The target, a bacterial SGNH/GDSL hydrolase family protein: MLSYLALGDSYTIGEAVAAEGRWPVRLAASLRAQGVPLAEPQILATTGWTTDELSAAMDAATFEPPYDLVSLLIGVNNQYRGRSADEYREEFHRLLARAIALAGGRPGRVLVLSIPDWSVTPFARDSGRDLARIAAELDEFNAVAQEETARAGAAFVDITPISRAHPALLADDGLHPSGAQYALWAEAAMLVARQLLG

The starting design, a 78-residue minibinder: MVDWDKLTPEEREILRAYQKILDRGKKNTSLEDLREDLRIQRELRKSARPGDRLGNLIIDLRIEWLERRIAEREASER

In silico complex, binder last:
Amino acid sequence: MLSYLALGDSYTIGEAVAAEGRWPVRLAASLRAQGVPLAEPQILATTGWTTDELSAAMDAATFEPPYDLVSLLIGVNNQYRGRSADEYREEFHRLLARAIALAGGRPGRVLVLSIPDWSVTPFARDSGRDLARIAAELDEFNAVAQEETARAGAAFVDITPISRAHPALLADDGLHPSGAQYALWAEAAMLVARQLLG
Amino acid sequence: MVDWDKLTPEEREILRAYQKILDRGKKNTSLEDLREDLRIQRELRKSARPGDRLGNLIIDLRIEWLERRIAEREASER
């Protein structure tokens, strides 16, 4: 049985969605259905976490490395709290290195998902914030994540276009993805993860 | 305890958003999971960056919410 660790925030723990609807749980189930014996994920993620808060939580958690797959999706809360892209690069670089270490030093077993664009949601429309600025800042953060991931030799799954194409697939809070949207993220991730584990 | 009277407008907006998300949570989290979440949040608070006022406020808000949620669940189980 292959082990899976999922690291992130609300978009990983599945705020407002049942456990079965979380994209890492769906990913593992999809891979098992295709004959890849991936266990249910260990998830370390909480709504609201920034890069440094996830890093600190990792210090407090118990892990059983090496993991056969490690996923990382983090950064929306850095943008939400107005933190700079330069700070995000430094902290993401360190988190990615930690994810690779937890994967036994194998960057080919690490999967980074891009940050979804919350500017298209009713929550964002009601926030009073500049929607175009949110989208642009998330593009900047995602460019950082993609560049750092490529440099490290890890895999990148770009789910941001999915979030933009499905602004109605949301949970009851009008912000977080529904299980139906998470299924689309898991599908995109499965296509990549199957190659990494095959 | 978060002192709402001392928040800047930006801090208040952000904390209100987090409060609404927490209060709207529909998922039934077990008492055991709530206690583990609280343990992790308290560890984060001990290692929190002293100059990260907003981050510390958000951790404090979550700790207060978890303490209240746990107390409610324990009372309902008596």
């Amino acid at each position: 049985m292959l082990s899976y660790l999922a690291l992130g925030d609300s978009y990983t723990i599945g705020e407002a969605v049942a456990a079965e609807g979380r994209w890492p749980v769906r990913l593992a189930a999809s891979l098992r259905a295709q004959g890849v014996p991936l266990a249910e994920p260990q998830i370390l993620a909480t709504t609201g976490w920034t890069t440094d808060e996830l890093s600190a939580a990792m210090d407090a958690a118990t892990f059983e490395p090496p993991y056969d797959l490690v996923s990382l999706l983090i950064g929306v809360n850095n943008q939400y709290r107005g933190r700079s892209a330069d700070e995000y690069r430094e902290e993401f670089h360190r988190l990615l290195a930690r994810a690779i270490a937890l994967a036994g030093g194998r960057p080919g077993r690490v999967l980074v998902l891009s940050i979804p664009d919350w500017s298209v949601t009713p929550f964002a429309r009601d926030s009073g914030r500049d929607l175009a600025r949110i989208a642009a800042e998330l593009d900047e953060f995602n460019a950082v994540a993609q560049e750092e991931t490529a440099r490290a030799g890890a895999a990148f799954v770009d789910i941001t276009p999915i979030s933009r194409a499905h602004p109605a697939l949301l949970a009851d809070d009008g912000l977080h993805p529904s299980g139906a949207q998470y299924a689309l993220w898991a599908e995109a991730a499965m296509l990549v993860a199957r190659q990494l584990l095959g | 305890m978060v002192d709402w009277d001392k928040l800047t407008p930006e801090e208040r907006e952000i904390l209100r958003a987090y409060q609404k998300i927490l209060d709207r949570g529909k998922k039934n989290t077990s008492l055991e999971d709530l206690r583990e979440d609280l343990r992790i949040q308290r560890e984060l608070r001990k290692s929190a960056r002293p100059g990260d006022r907003l981050g510390n406020l958000i951790i404090d808000l979550r700790i207060e919410w978890l303490e209240r949620r746990i107390a409610e669940r324990e009372a309902s189980e008596r």

The site combines target loops, which carry Glu15 and the stretch from Thr46 to Trp49, with helices bearing Glu53, Tyr80 and Phe123. The binder meets this mix of aromatic and charged side chains with three helices and a loop. All structures and binding outcomes here are computed predictions, with nothing measured at the bench.

Each step tries one or more swaps on the template, meaning the best design so far.

## Step 1: Gln41 to Phe

Gln41, on the binder's second helix, only grazes the target's Thr46 and Trp49. Introduce Phe and what you get is an improvement in predicted binding. The ring rests against both residues, probably burying surface that the polar Gln left exposed. Phe41 joins the template.

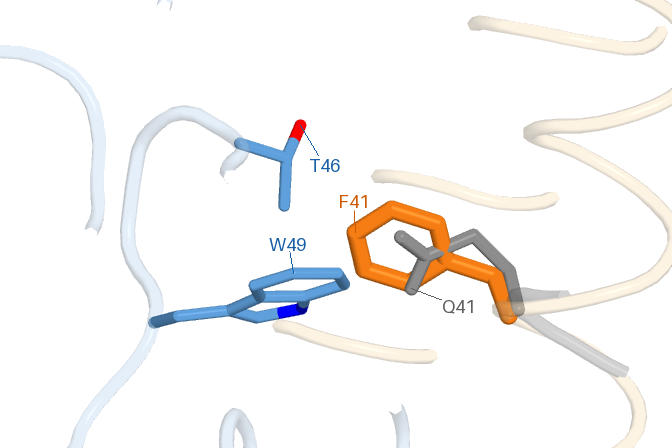
Gln41 to Phe, with the old side chain in gray, the new one in orange and the target's Thr46 and Trp49 in blue. Only one of the repeated predictions is pictured each time, with dashes for its possible hydrogen bonds; the text counts only contacts that most of the models share.

## Step 2: Ile21 to Ala and Leu44 to His

Ile21, on the first helix, lies against the target's Glu15, Phe123 and His176, while Leu44, on the second, meets its Trp49, Ala56 and Ala57. If the binder acquires Ala21 and His44, the complex is expected to be more stable.

The binder shifts on the site. Ala21 touches the target's Phe123 and Asp173, and His44 keeps Trp49 while hydrogen bonding to Glu53. The first helix gains contact with target residues Asp126, Ser127 and Arg129, while the binder's Ile40 and Phe41 leave Trp49. The smaller Ala may allow this reseating, but neither swap can be credited alone. Both carry forward.

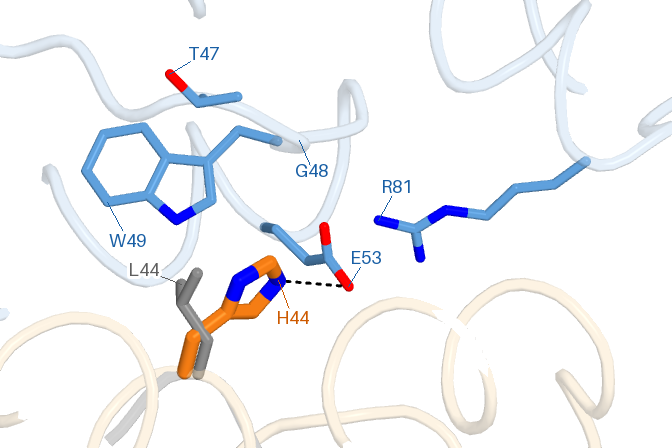
Leu44 to His near the target's Gly48, Trp49 and Glu53, with the old binder laid onto the new pose.

## Step 3: Arg24 to Trp and Arg62 to Glu

Arg24, on the first helix, skims the target's Asp172 and Asp173, and Arg62, on the third, forms a salt bridge with its Glu15. The variant with Trp24 and Glu62 is predicted to bind far less strongly than the template.

It cannot be placed reliably on the target, so there are no new contacts to read. Putting an acid opposite Glu15 plausibly turns attraction into repulsion, though the bulky Trp may contribute. Neither swap is kept.

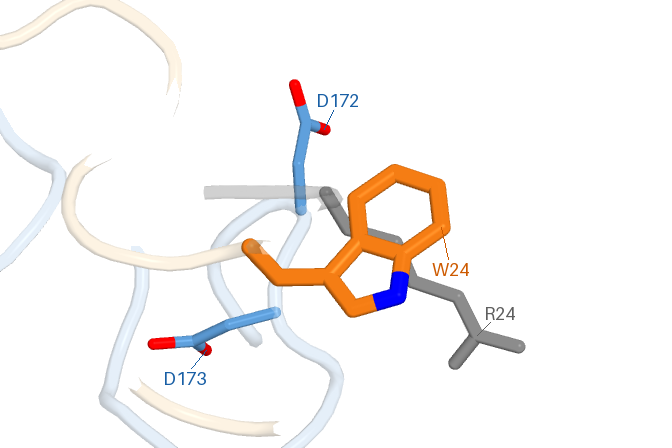
Arg24 to Trp beside the target's Asp172 and Asp173.

## Step 4: Gly25 to Gln

Gly25, on the first helix, makes faint contact with the target's Ala16, Asp172 and Asp173. In the modelled complex, the Gln variant associates far less readily than the template.

Yet Gln25 hydrogen bonds to the target's Glu15 and Asp173. Further along the helix, Ala17 loses the target's Asp126 and Ser127, and Tyr18 loses its Phe123. The added bulk may lever the helix away from that patch, at a cost the new bonds cannot repay. Gly25 stays.

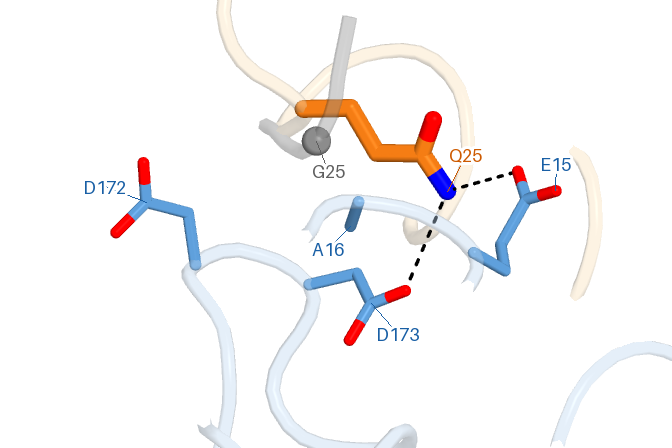
Gly25 to Gln among the target's Glu15, Ala16, Asp172 and Asp173.

## Step 5: Tyr18 to Glu

The first helix's Tyr18 leans on the target's Phe123. Introduced into the template, Glu produces a gain in predicted binding. It retains the Phe123 contact and adds a hydrogen bond to the target's Tyr80. A carboxylate is a good partner for a tyrosine hydroxyl, which likely explains the gain. Glu18 is kept.

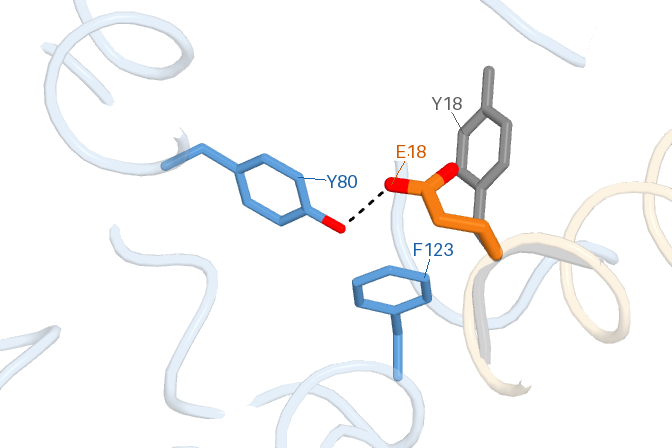
Tyr18 to Glu with the target's Tyr80 and Phe123.

## Step 6: Phe41 to Gln

The binder's Phe41 now sits against the target's Thr46 and Thr47. Put Gln back and you get no real shift in predicted binding. Gln only brushes those threonines, while the binder's Glu18 settles against the target's Tyr80. The ring may matter less than in step 1 because it no longer reaches Trp49. The template keeps Phe41.

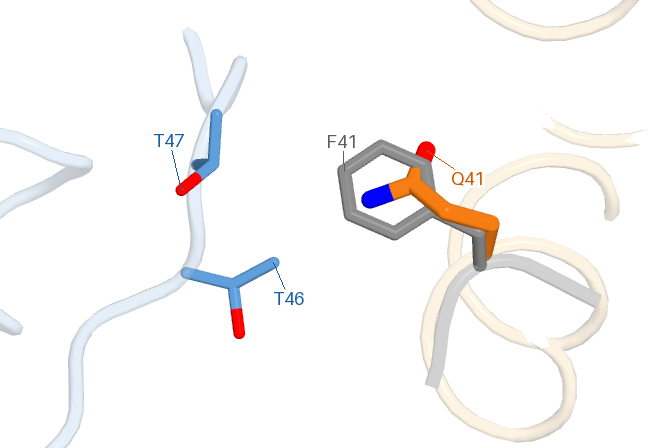
Phe41 to Gln next to the target's Thr46 and Thr47.

## Step 7: Arg62 to Thr

The binder's Arg62 pairs with the target's Glu15. With Thr in its place, the complex is expected to be less stable. The short, neutral side chain finds no lasting partner, and the binder's Phe41 slips off the target's Thr46. The missing salt bridge is the likely cause, consistent with step 3. Arg62 stays.

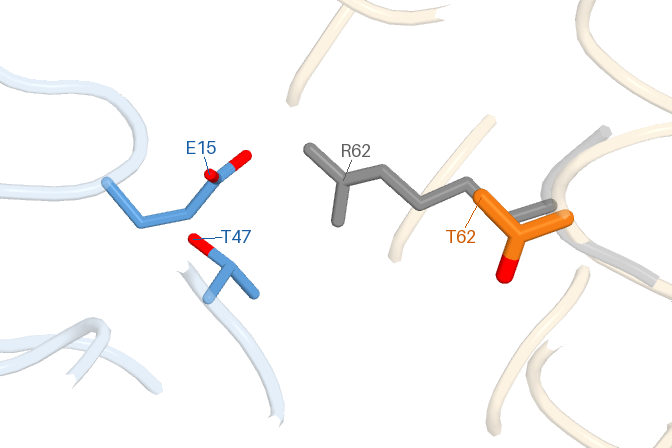
Arg62 to Thr with the target's Glu15 and Thr47.

## Step 8: Ile40 to Thr

Ile40, on the second helix, touches the target's Thr46. The Thr variant is predicted to bind about as strongly as the template. Thr40 holds the same contact, although neighboring Phe41 lets go of it. A smaller branched side chain seems sufficient but no better, so Ile40 remains.

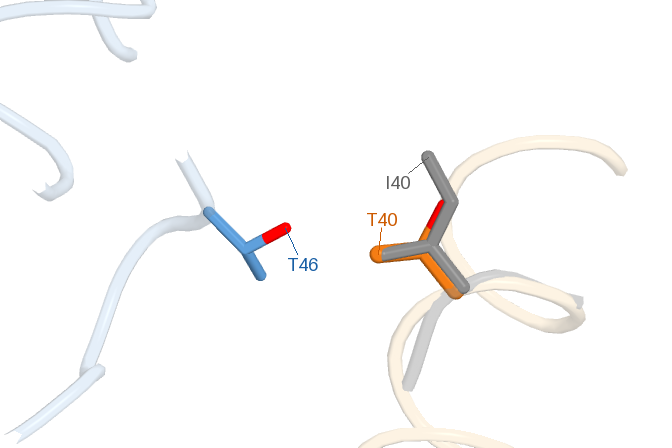
Ile40 to Thr beside the target's Thr46.

## Step 9: Glu13 to Thr and Ala48 to Val

Glu13, on the first helix, hardly reaches the target's Asp126 and Ser127, and Ala48, in the loop after the second helix, grazes its Glu53. With Thr13 and Val48, the binder is computed to associate more readily than the template.

Thr13 nestles against Ser127 and the binder's Ala17 regains Asp126, though its Ile14 loses the target's Arg129. Val48 only skims the target's Glu53 and Arg81. Removing a negative charge near Asp126 may help, but the swaps' effects cannot be separated. Both enter the template.

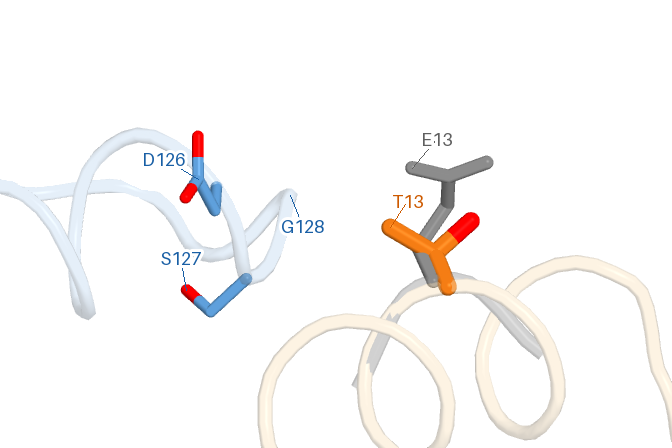
Glu13 to Thr near the target's Asp126, Ser127 and Gly128.

## Step 10: Glu18 to Asn

The binder's Glu18 lies against the target's Tyr80 and Phe123, hydrogen bonding to the former. Placed in the template, Asn produces no net change in predicted binding. It preserves the hydrogen bond and the Phe123 contact, suggesting that a polar partner for Tyr80 matters more than charge. Glu18 stays.

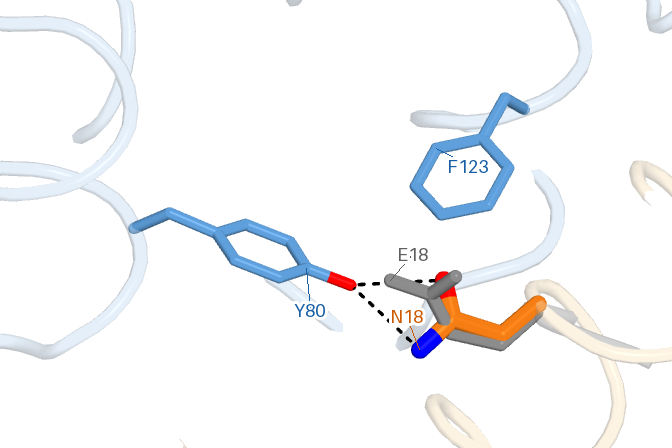
Glu18 to Asn with the target's Tyr80 and Phe123.

## Step 11: Ser47 to Ala

Ser47, at the end of the second helix, lightly touches the target's Asp52, Glu53 and Ala56. Swap in Ala and predicted binding stays about level. Ala also just brushes the two acids, so the serine hydroxyl appears to add little. The template is unchanged.

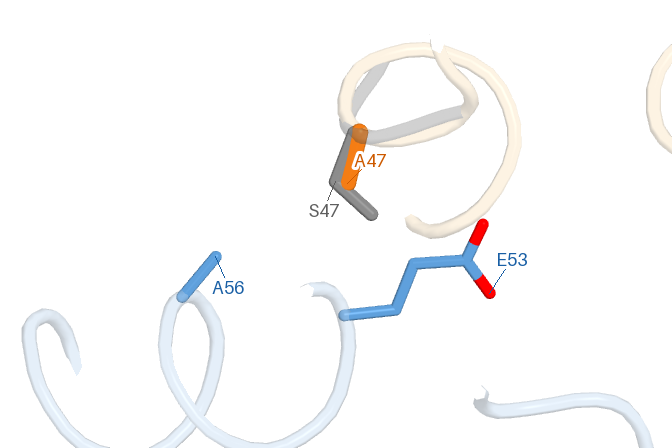
Ser47 to Ala near the target's Glu53 and Ala56.

## Step 12: Thr13 to Gln

The binder's Thr13 rests on the target's Ser127. If it becomes Gln, the complex is expected to be about as stable as before. Gln contacts the target's Ser127 and Gly128 and hydrogen bonds to the backbone of Asp126. The cost of ordering a longer side chain may offset those additions. Thr13 remains.

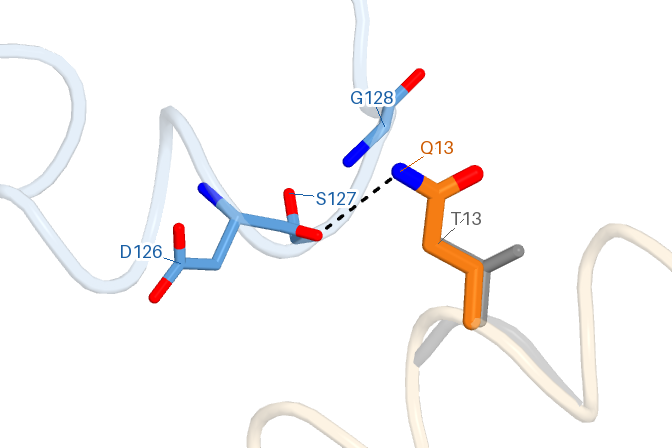
Thr13 to Gln alongside the target's Asp126, Ser127 and Gly128.

## Step 13: Ile14 to Leu

Ile14, on the first helix, fits among the target's Tyr80, Phe123 and Ser127. The Leu variant is predicted to bind roughly as well as the template. Leu keeps Tyr80 and Ser127 but gives up Phe123, and the binder's Thr13 loses Ser127. The patch seems to tolerate either hydrophobic shape, and Ile14 stays.

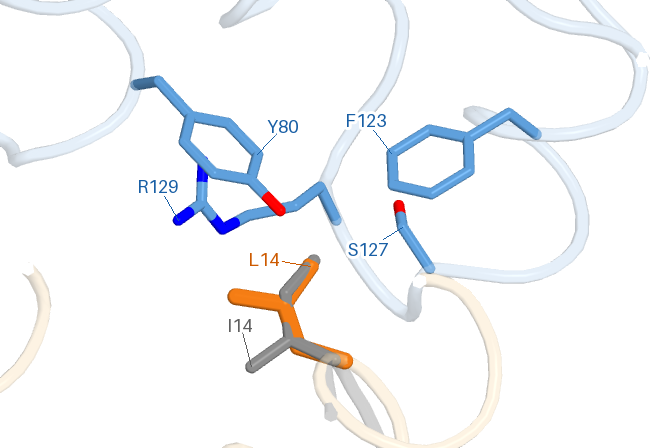
Ile14 to Leu among the target's Tyr80, Phe123, Ser127 and Arg129.

## Step 14: His44 to Phe

The binder's His44 covers the target's Gly48 and Trp49 and hydrogen bonds to its Glu53. As modelled, the Phe variant associates about as readily as the template. Phe cannot make that bond, but it touches the target's Thr46, Gly48, Trp49 and Glu53, and this broader contact probably compensates. His44 is retained.

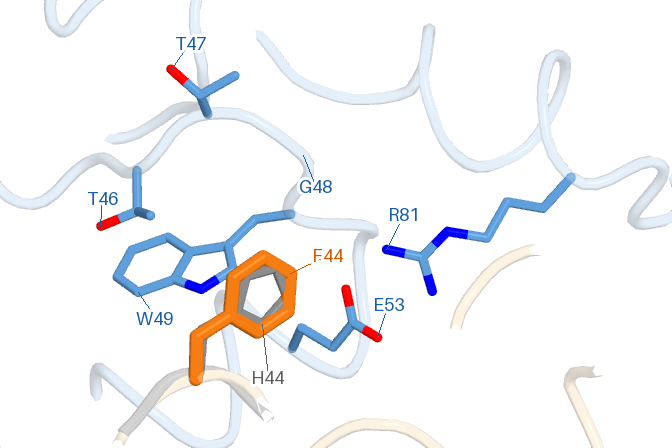
His44 to Phe with the target's Thr46, Gly48, Trp49 and Glu53.

## Step 15: Glu18 to Ala and Asp52 to Asn

The binder's Glu18 hydrogen bonds to the target's Tyr80. The binder's own Asp52, in the loop, forms salt bridges with the target's Arg81 and Arg83, close to the like-charged Glu53. Introduced together, Ala18 and Asn52 produce a large loss in predicted binding.

The binder adopts a different pose, with Ala18 grazing the target's Thr46 and Trp49 and Asn52 hydrogen bonding to its Glu15 and Asp173. Losing both polar anchors may release the earlier arrangement, though each swap's share is unknown. Neither is kept.

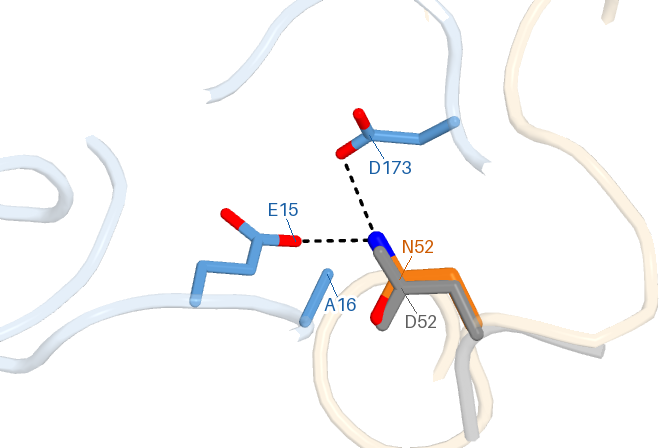
Asp52 to Asn near the target's Glu15, Ala16 and Asp173, with the old binder laid onto the new pose.

## What this target wants

The best design carries Thr13, Glu18, Ala21, Phe41, His44 and Val48, and its predicted binding is far better than the starting design's.

Its sequence: MVDWDKLTPEERTILRAEQKALDRGKKNTSLEDLREDLRIFREHRKSVRPGDRLGNLIIDLRIEWLERRIAEREASER

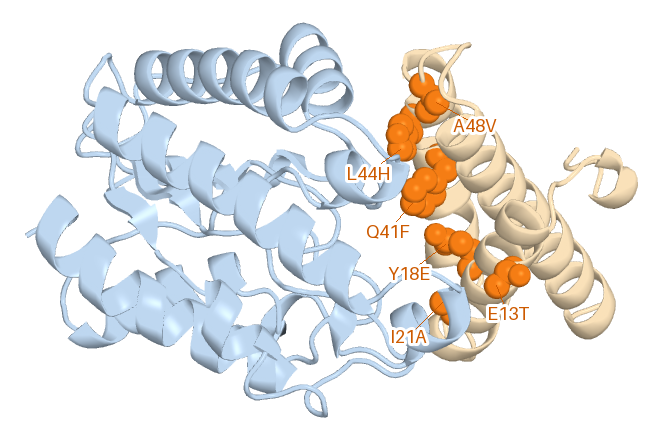
The final complex, with the target in pale blue, the binder in pale orange and side chains that differ from the start as orange spheres.

The predictions favor a first helix lying close to the target's Tyr80, Phe123 and Ser127. On the binder, that means neutral, polar Thr or Gln at 13, hydrophobic Ile or Leu at 14, and a hydrogen bond partner for Tyr80, Glu or Asn, at 18. The best design keeps positions 17, 21 and 25 small.

On the second helix, either His or Phe at 44 suits the target's Gly48 and Trp49. Phe41 helps in the starting pose but appears dispensable after the shift, and positions 40 and 47 tolerate smaller side chains.

Charge pairing completes the modelled interface, most clearly between the binder's Arg62 and the target's Glu15. Other salt bridges, none tested alone, link binder Lys20 to target Asp126, binder Lys26 to target Glu15, binder Arg49 to target Asp52, Glu87 and Glu91, and binder Asp52 to target Arg81 and Arg83.

The predictions argue against giving up the binder's positive charge at 62, crowding position 25 with a side chain like Gln, or removing the acids at 18 and 52 together.